Mutating a minibinder against CutA

The target was the divalent-cation tolerance protein CutA from Desulfogranum: MSQLYIQVQTTVAAEGDAQRLAHQVMEKHLAACVQIAPCNSIYRWQERLEQETEFLCTMKTRADLFPALEQLMDEVHPYELPELIALPLVDGSAAYLQWLEQALQSPEKA

The starting binder had 74 residues: SLNLENFLKIGPTPEEQAEFERLEYRLAQVKPDPNADPHRKPKGGLSPHTAARRRIRRQMFDAWERVLRRKAAQ

Modelled complex:
């Protein structure tokens, strides 16, 4: 692959927040798709084991777009310190990666 | 990440690099809110620490975009 693609993950408390976040990401062409799934988060916080019901937002995108995603999350993510991590796509089917790249072009610039 | 290492990869001029370095230094001086739960929505809105950090990060992103626009125009 001549491009480095990544999966970016964040979580939110309410499905409505996840839907709004996903649409804002897609509107700016910062992800080819955003998948939303309910999840349970178990984590240690202030010396206690906490459990929260959340929604995981998984975004397929290009590595060079991560700074713009970070800035958008600063503007729209409802959490004070949201999880925002990137995992590399080490490989993918050629047709899917081609589709992914085409979805990330900047149409207002073309 | 919005950091100097990645900023250098997009080819800033020395002046653009110095601007970004000053912003990154300023960001390092504002500690994150120790009460920010990464898996819960805050009850009262953004802490002053987070608001200050996000203002600096906005300036870093603006500097980043200026380099990208300059490179695209070359």
């Amino acid at each position: 692959m001549s491009q480095l693609y990544i999966q970016v993950q964040t979580t939110v408390a309410a499905e409505g927040d996840a839907q709004r976040l996903a649409h804002q990401v897609m509107e700016k062409h910062l992800a080819a798709c955003v998948q939303i799934a309910p999840c349970n988060s178990i984590y240690r916080w202030q010396e206690r084991l906490e459990q929260e019901t959340e929604f995981l937002c998984t975004m397929k995108t290009r590595a060079d777009l991560f700074p713009a995603l970070e800035q958008l999350m600063d503007e729209v993510h409802p959490y004070e310190l949201p999880e925002l991590i990137a995992l590399p796509l080490v490989d993918g089917s050629a047709a899917y990666l081609q589709w992914l790249e085409q979805a990330l072009q900047s149409p207002e610039k073309a | 990440s919005l950091n100097l290492e990645n900023f250098l990869k997009i080819g800033p001029t020395p002046e653009e690099q110095a601007e970004f370095e000053r912003l990154e230094y300023r960001l390092a001086q504002v500690k994150p809110d120790p009460n920010a739960d990464p898996h819960r929505k805050p009850k009262g809105g953004l802490s002053p620490h987070t608001a200050a950090r996000r203002r600096i990060r906005r300036q870093m992103f603006d500097a980043w975009e200026r380099v990208l626009r300059r490179k695209a125009a070359q």

The site on the target included a strand surface with Y43, W45, E50, E52 and E54, a loop from P78 to E83, and a helical stretch from P67 to E75. The binder met this largely acidic surface with a long loop and its third helix. All structures and binding outcomes here came from computational prediction, and none was measured. Each design added mutations to the running best and was compared with it. Mutated positions always belong to the binder.

The first design combined L2G and R54S. L2 had made a backbone hydrogen bond to target E70, while R54 had hydrogen-bonded to the backbone of target D74, Y79 and E80. The pair was predicted to be strongly detrimental to binding. No reliable complex emerged. Serine is probably too short to bridge the target's helix and loop as arginine did, although L2G may have contributed.

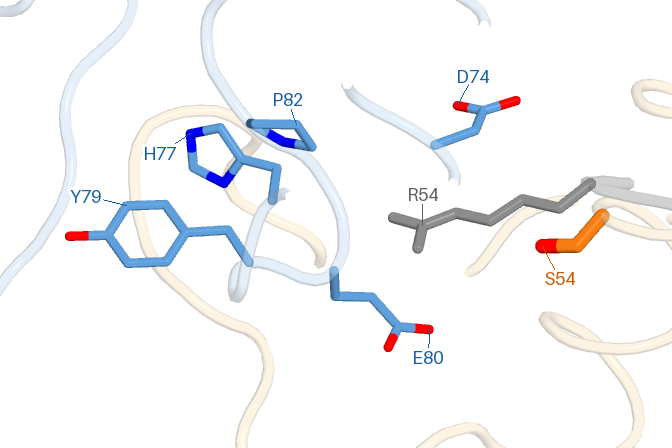
R54S overlaid on the earlier pose near target D74, Y79 and E80, with the old side chain gray, the new one orange and target residues blue. In every panel, a dashed line is a polar contact in that particular model; a bond that most other predictions lack is treated as absent in the text.

Next came R57K and E65Q. R57 had formed salt bridges with target E70 and D74, and E65 had no stable contact. Predicted binding went up, and this became the running best. K57 kept the salt bridges, Q65 hydrogen-bonded to the backbone of target P107, E108 and A110, and binder L68 settled against P107 and E108, though binder L2 lost its hydrogen bond. Replacing an acid with a neutral amide may have let the helix approach the target's tail, but neither mutation was tested alone.

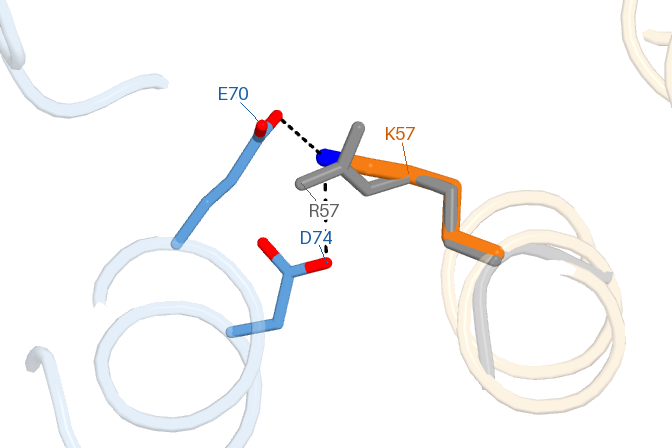
R57K beside target E70 and D74.

P38K, R40M and L68I were then tried together. P38 had rested on target W45, R40 had paired with target E50 and E52, and L68 had touched the tail. Engagement was expected to be severely impaired. The binder had no dependable placement. Methionine cannot form salt bridges and lysine lacks proline's rigid ring, so either loop mutation could have been responsible, and L68I could not be cleared.

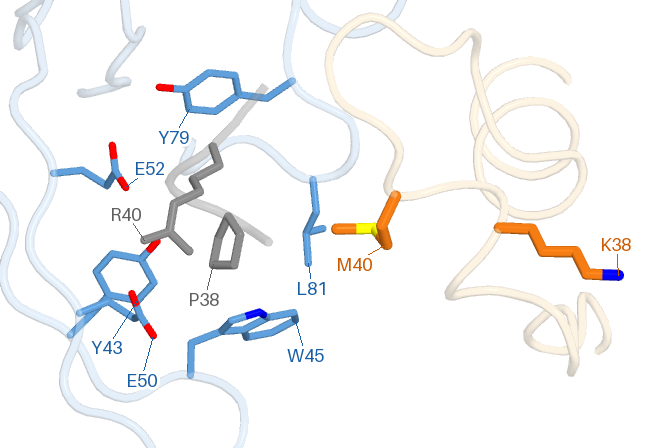
R40M and P38K overlaid on the earlier pose near target W45, E50 and E52.

Another design paired A36V with P38K. A36 had lain against target E80 and L81, close to the contact between P38 and target W45. These mutations were predicted to be very harmful to binding. Again the complex was uncertain. The recurrence of P38K suggested that proline shaped the loop, though valine might also have crowded position 36.

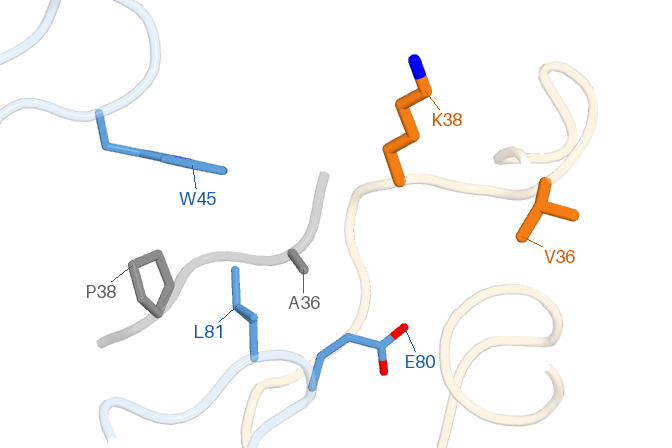
P38K and A36V overlaid on the earlier pose near target W45, E80 and L81.

H49E and F61W followed. H49 had no lasting contact, whereas F61 had packed against target P67, A68 and Q71. Computed binding fell sharply. W61 touched the same residues, but binder R58 lost its contact with target Q71, and Q65 its bond to target P107. The larger ring may have displaced the helix, or the new glutamate may have been repelled by the acidic site.

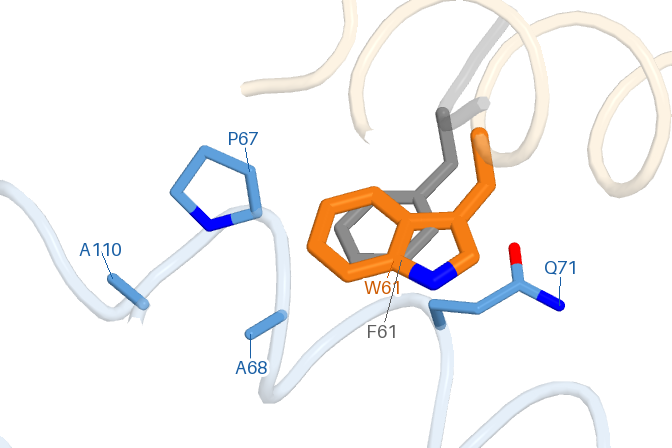
F61W against target P67, A68 and Q71.

F61Y revisited that ring's patch at target P67, A68 and Q71, together with V67A at a binder position without steady contact. Modelled engagement was impaired. Y61 kept the packing and added a hydrogen bond to the backbone of target A110, but binder K41 lost its salt bridge to target D17, and R40 its packing on target E50. A new hydrogen bond thus did not guarantee a gain, and alanine's effect on the binder itself remained unknown.

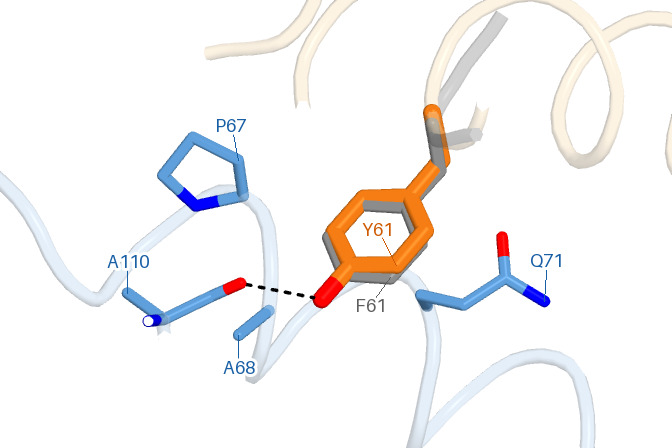
F61Y near target P67, A68, Q71 and A110.

The next mutations were H39S and T50V. H39 had lain against target S41, Y43 and E54 and hydrogen-bonded to E54, while T50 had hydrogen-bonded to target E80. The combination was predicted to be highly detrimental. No credible binding arrangement was found. Serine would fill less of the histidine's space, and valine lacks threonine's hydroxyl, so both plausibly removed polar anchors.

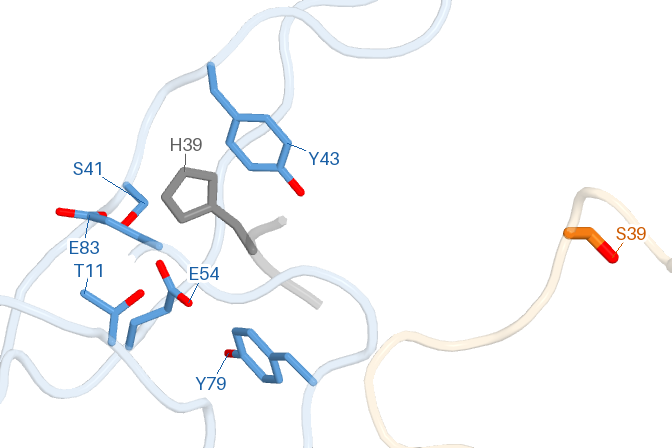
H39S overlaid on the earlier pose near target S41, Y43 and E54.

E5A, D37H and G44D came as a set. Only D37 had steadily touched the target, packing against Y43 and W45 and hydrogen-bonding to Y43. The prediction was for stronger binding, and the design became the running best. H37 lost the hydrogen bond but kept the packing. Binder P38 gained target L81, and H39 gained a backbone hydrogen bond to target Y79 while leaving S41. A histidine ring may have suited the aromatic patch better than a carboxylate, although A5 and D44, still without contacts, could have helped indirectly.

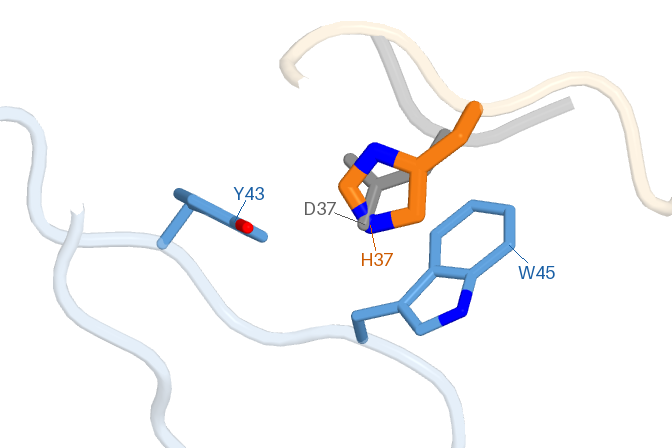
D37H against target Y43 and W45.

R54S, R58T and F61H altered the third helix. R54 had bonded to the target backbone and formed a salt bridge with D74, R58 had paired with target E75, and F61 had covered the patch at target P67. Engagement was expected to suffer badly. There was no trustworthy pose to inspect. Removing two positive charges from an acidic site while making the ring more polar offered several possible causes.

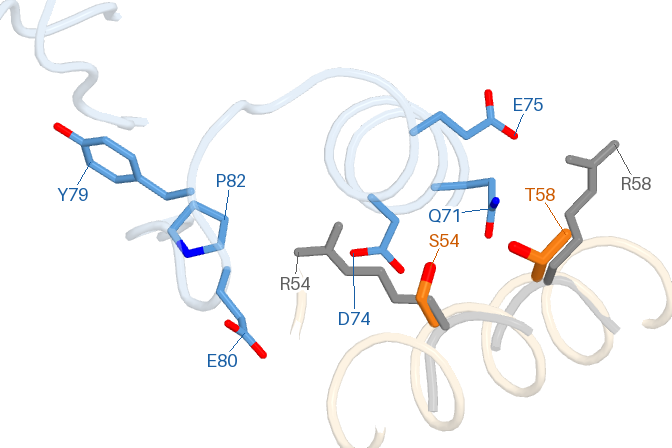
R54S and R58T overlaid on the earlier pose near target D74, E75 and E80.

H37I was then combined with K57A. H37 had touched target Y43 and W45, and K57 had paired with target E70 and D74. These mutations were predicted to be detrimental. I37 kept only W45, although binder P38 picked up Y43, and A57 merely grazed target Q71 and D74. The missing salt bridges were a likely cost, but could not be separated from the lost histidine ring.

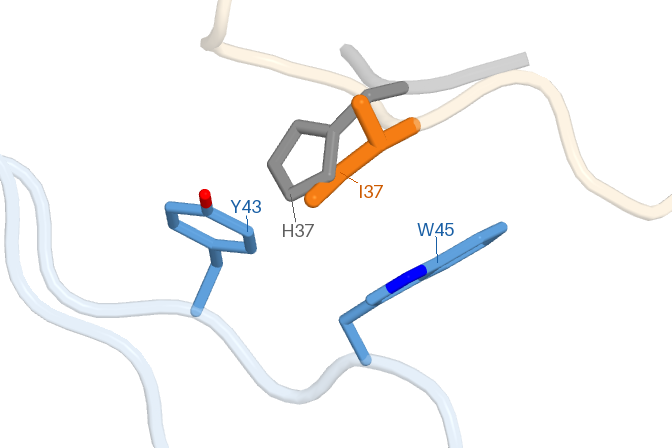
H37I beside target Y43 and W45.

R54P and K57R changed the residues that had held target D74, with R54 also reaching the target loop and K57 reaching target E70. Predicted binding dropped steeply. The complex could not be modelled with confidence. Since arginine had worked at position 57 in the starting binder, proline was the likelier cause: it removes the arginine's bonds and tends to disrupt a helix.

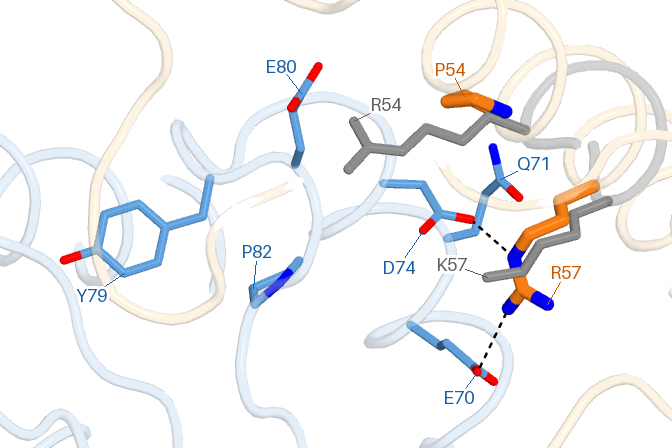
K57R and R54P near target E70, D74, Y79 and E80.

P42Q and F61P came next. P42 had leaned on target Y79, and F61 on target P67, A68 and Q71. Engagement was expected to be greatly weakened. The binder's position was left unresolved. The design took a rigid residue out of the loop and put one into the helix, probably disturbing both shapes as well as their packing.

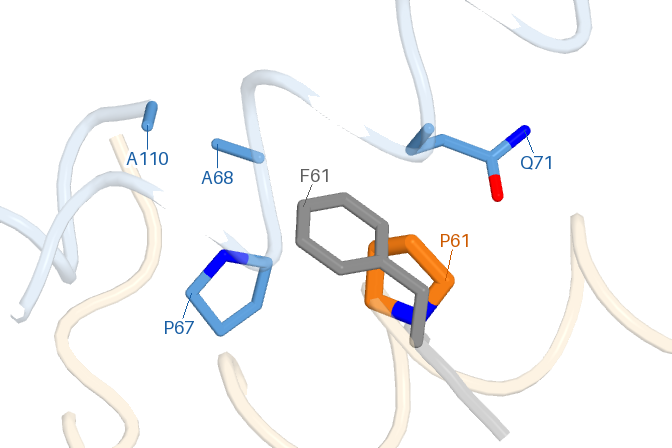
F61P overlaid on the earlier pose near target P67, A68 and Q71.

D33E, K57Q and R58K were tested together. D33 had sat near the like-charged target E80, K57 had paired with target E70 and D74, and R58 with target E75. The set was predicted to be strongly unfavorable. E33, Q57 and K58 only brushed target E80, D74 and Q71, respectively. The salt bridges at 57 and 58 disappeared, as did the one from binder R40 to target E52. Glutamine lacks the charge, and lysine at 58 apparently could not reproduce arginine's reach.

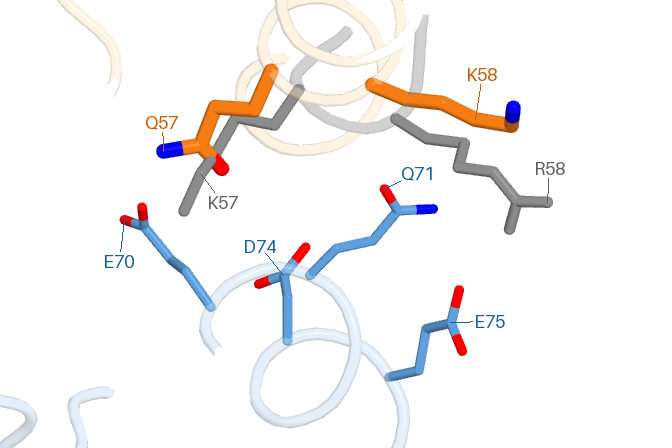
K57Q and R58K near target E70, Q71, D74 and E75.

A36R was paired with R69S. A36 had touched target E80, and R69 had packed on target E108 and hydrogen-bonded to its backbone. Computed binding went down. R36 packed against E80 and L81 without forming a salt bridge, while S69 made no steady contact. Binder Q65 lost its bonds to target P107 and E108, and K41 its salt bridge to target D17. A looser hold on the tail may have outweighed the added packing.

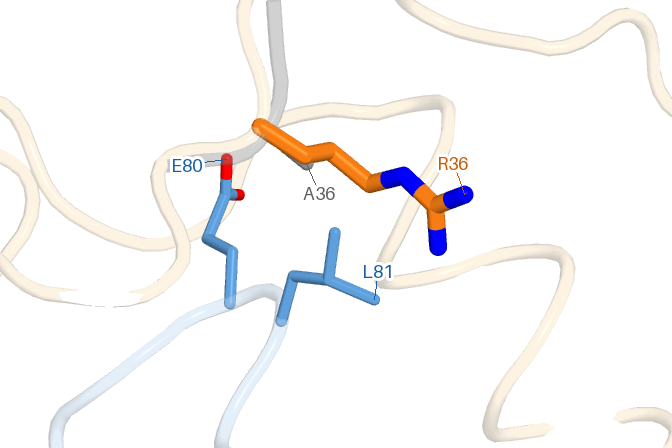
A36R beside target E80 and L81.

H37I returned, now with L46H. H37 had packed against target Y43 and W45, and L46 against target E80. Modelled engagement was heavily impaired. I37 again kept only W45. H46 added a hydrogen bond to E80, but binder Q65 and L68 lost contacts with the tail. Both designs carrying H37I had fared worse, which hinted at a preference for the ring, though each had another mutation.

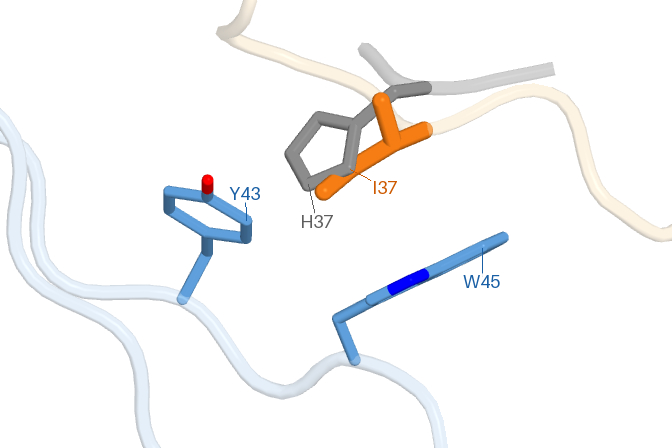
H37I near target Y43 and W45.

K9A and H49Q changed residues that had no persistent contact with the target. They were predicted to be beneficial, and this design became the running best. Neither new residue made a steady contact, so the interface did not explain the gain.

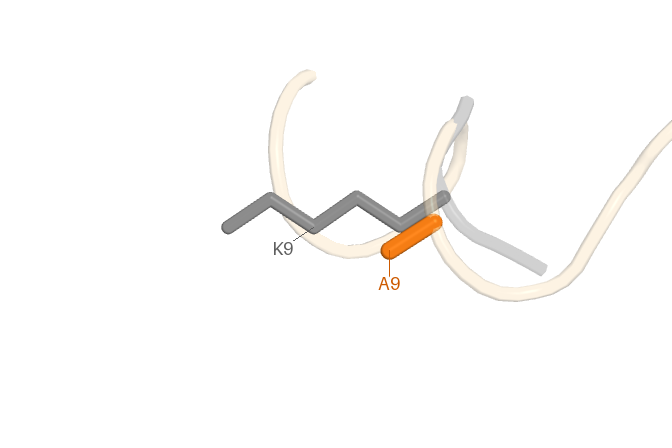
K9A, with no target residue close enough to be drawn.

The best design overall carried E5A, K9A, D37H, G44D, H49Q, R57K and E65Q. It had a confidently modelled interface and was predicted to bind far better than the starting binder.

Its sequence was: SLNLANFLAIGPTPEEQAEFERLEYRLAQVKPDPNAHPHRKPKDGLSPQTAARRRIKRQMFDAWQRVLRRKAAQ

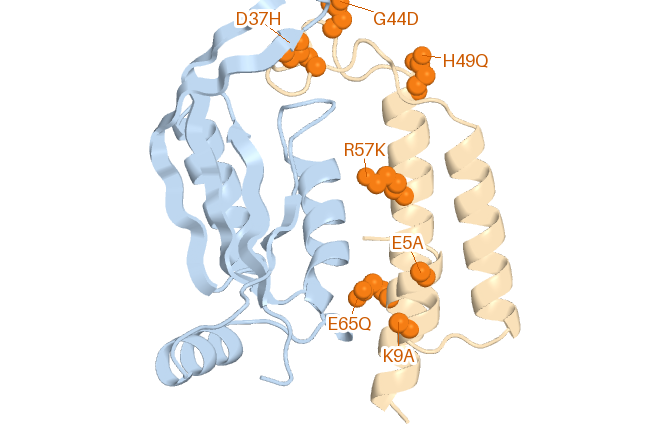
The final complex, with the target pale blue, the binder pale orange and side chains that differ from the start as orange spheres.

With the caution that mutations were always tested in groups, the predictions favored positive side chains placed to meet the target's acids. These were binder R40 at target E50 and E52, K41 at D17, K57 at E70 and D74, and R58 at E75, with R54 joining D74 to the backbone of the target loop. In the binder's loop, they favored H37 and P38 against the target's aromatic patch, H39 bonded to target E54, and P42 against target Y79. Binder L46, S47 and T50 surrounded target E80. Along the helix, they favored phenylalanine at 61 over the P67 patch, and a neutral Q65 with L68 and R69 along the target's tail.

The predictions disfavored designs that shortened or neutralized those positive residues, replaced the loop prolines, put proline into the third helix, or exchanged F61 for another ring. An added hydrogen bond or packing contact did not pay off when established contacts were lost elsewhere.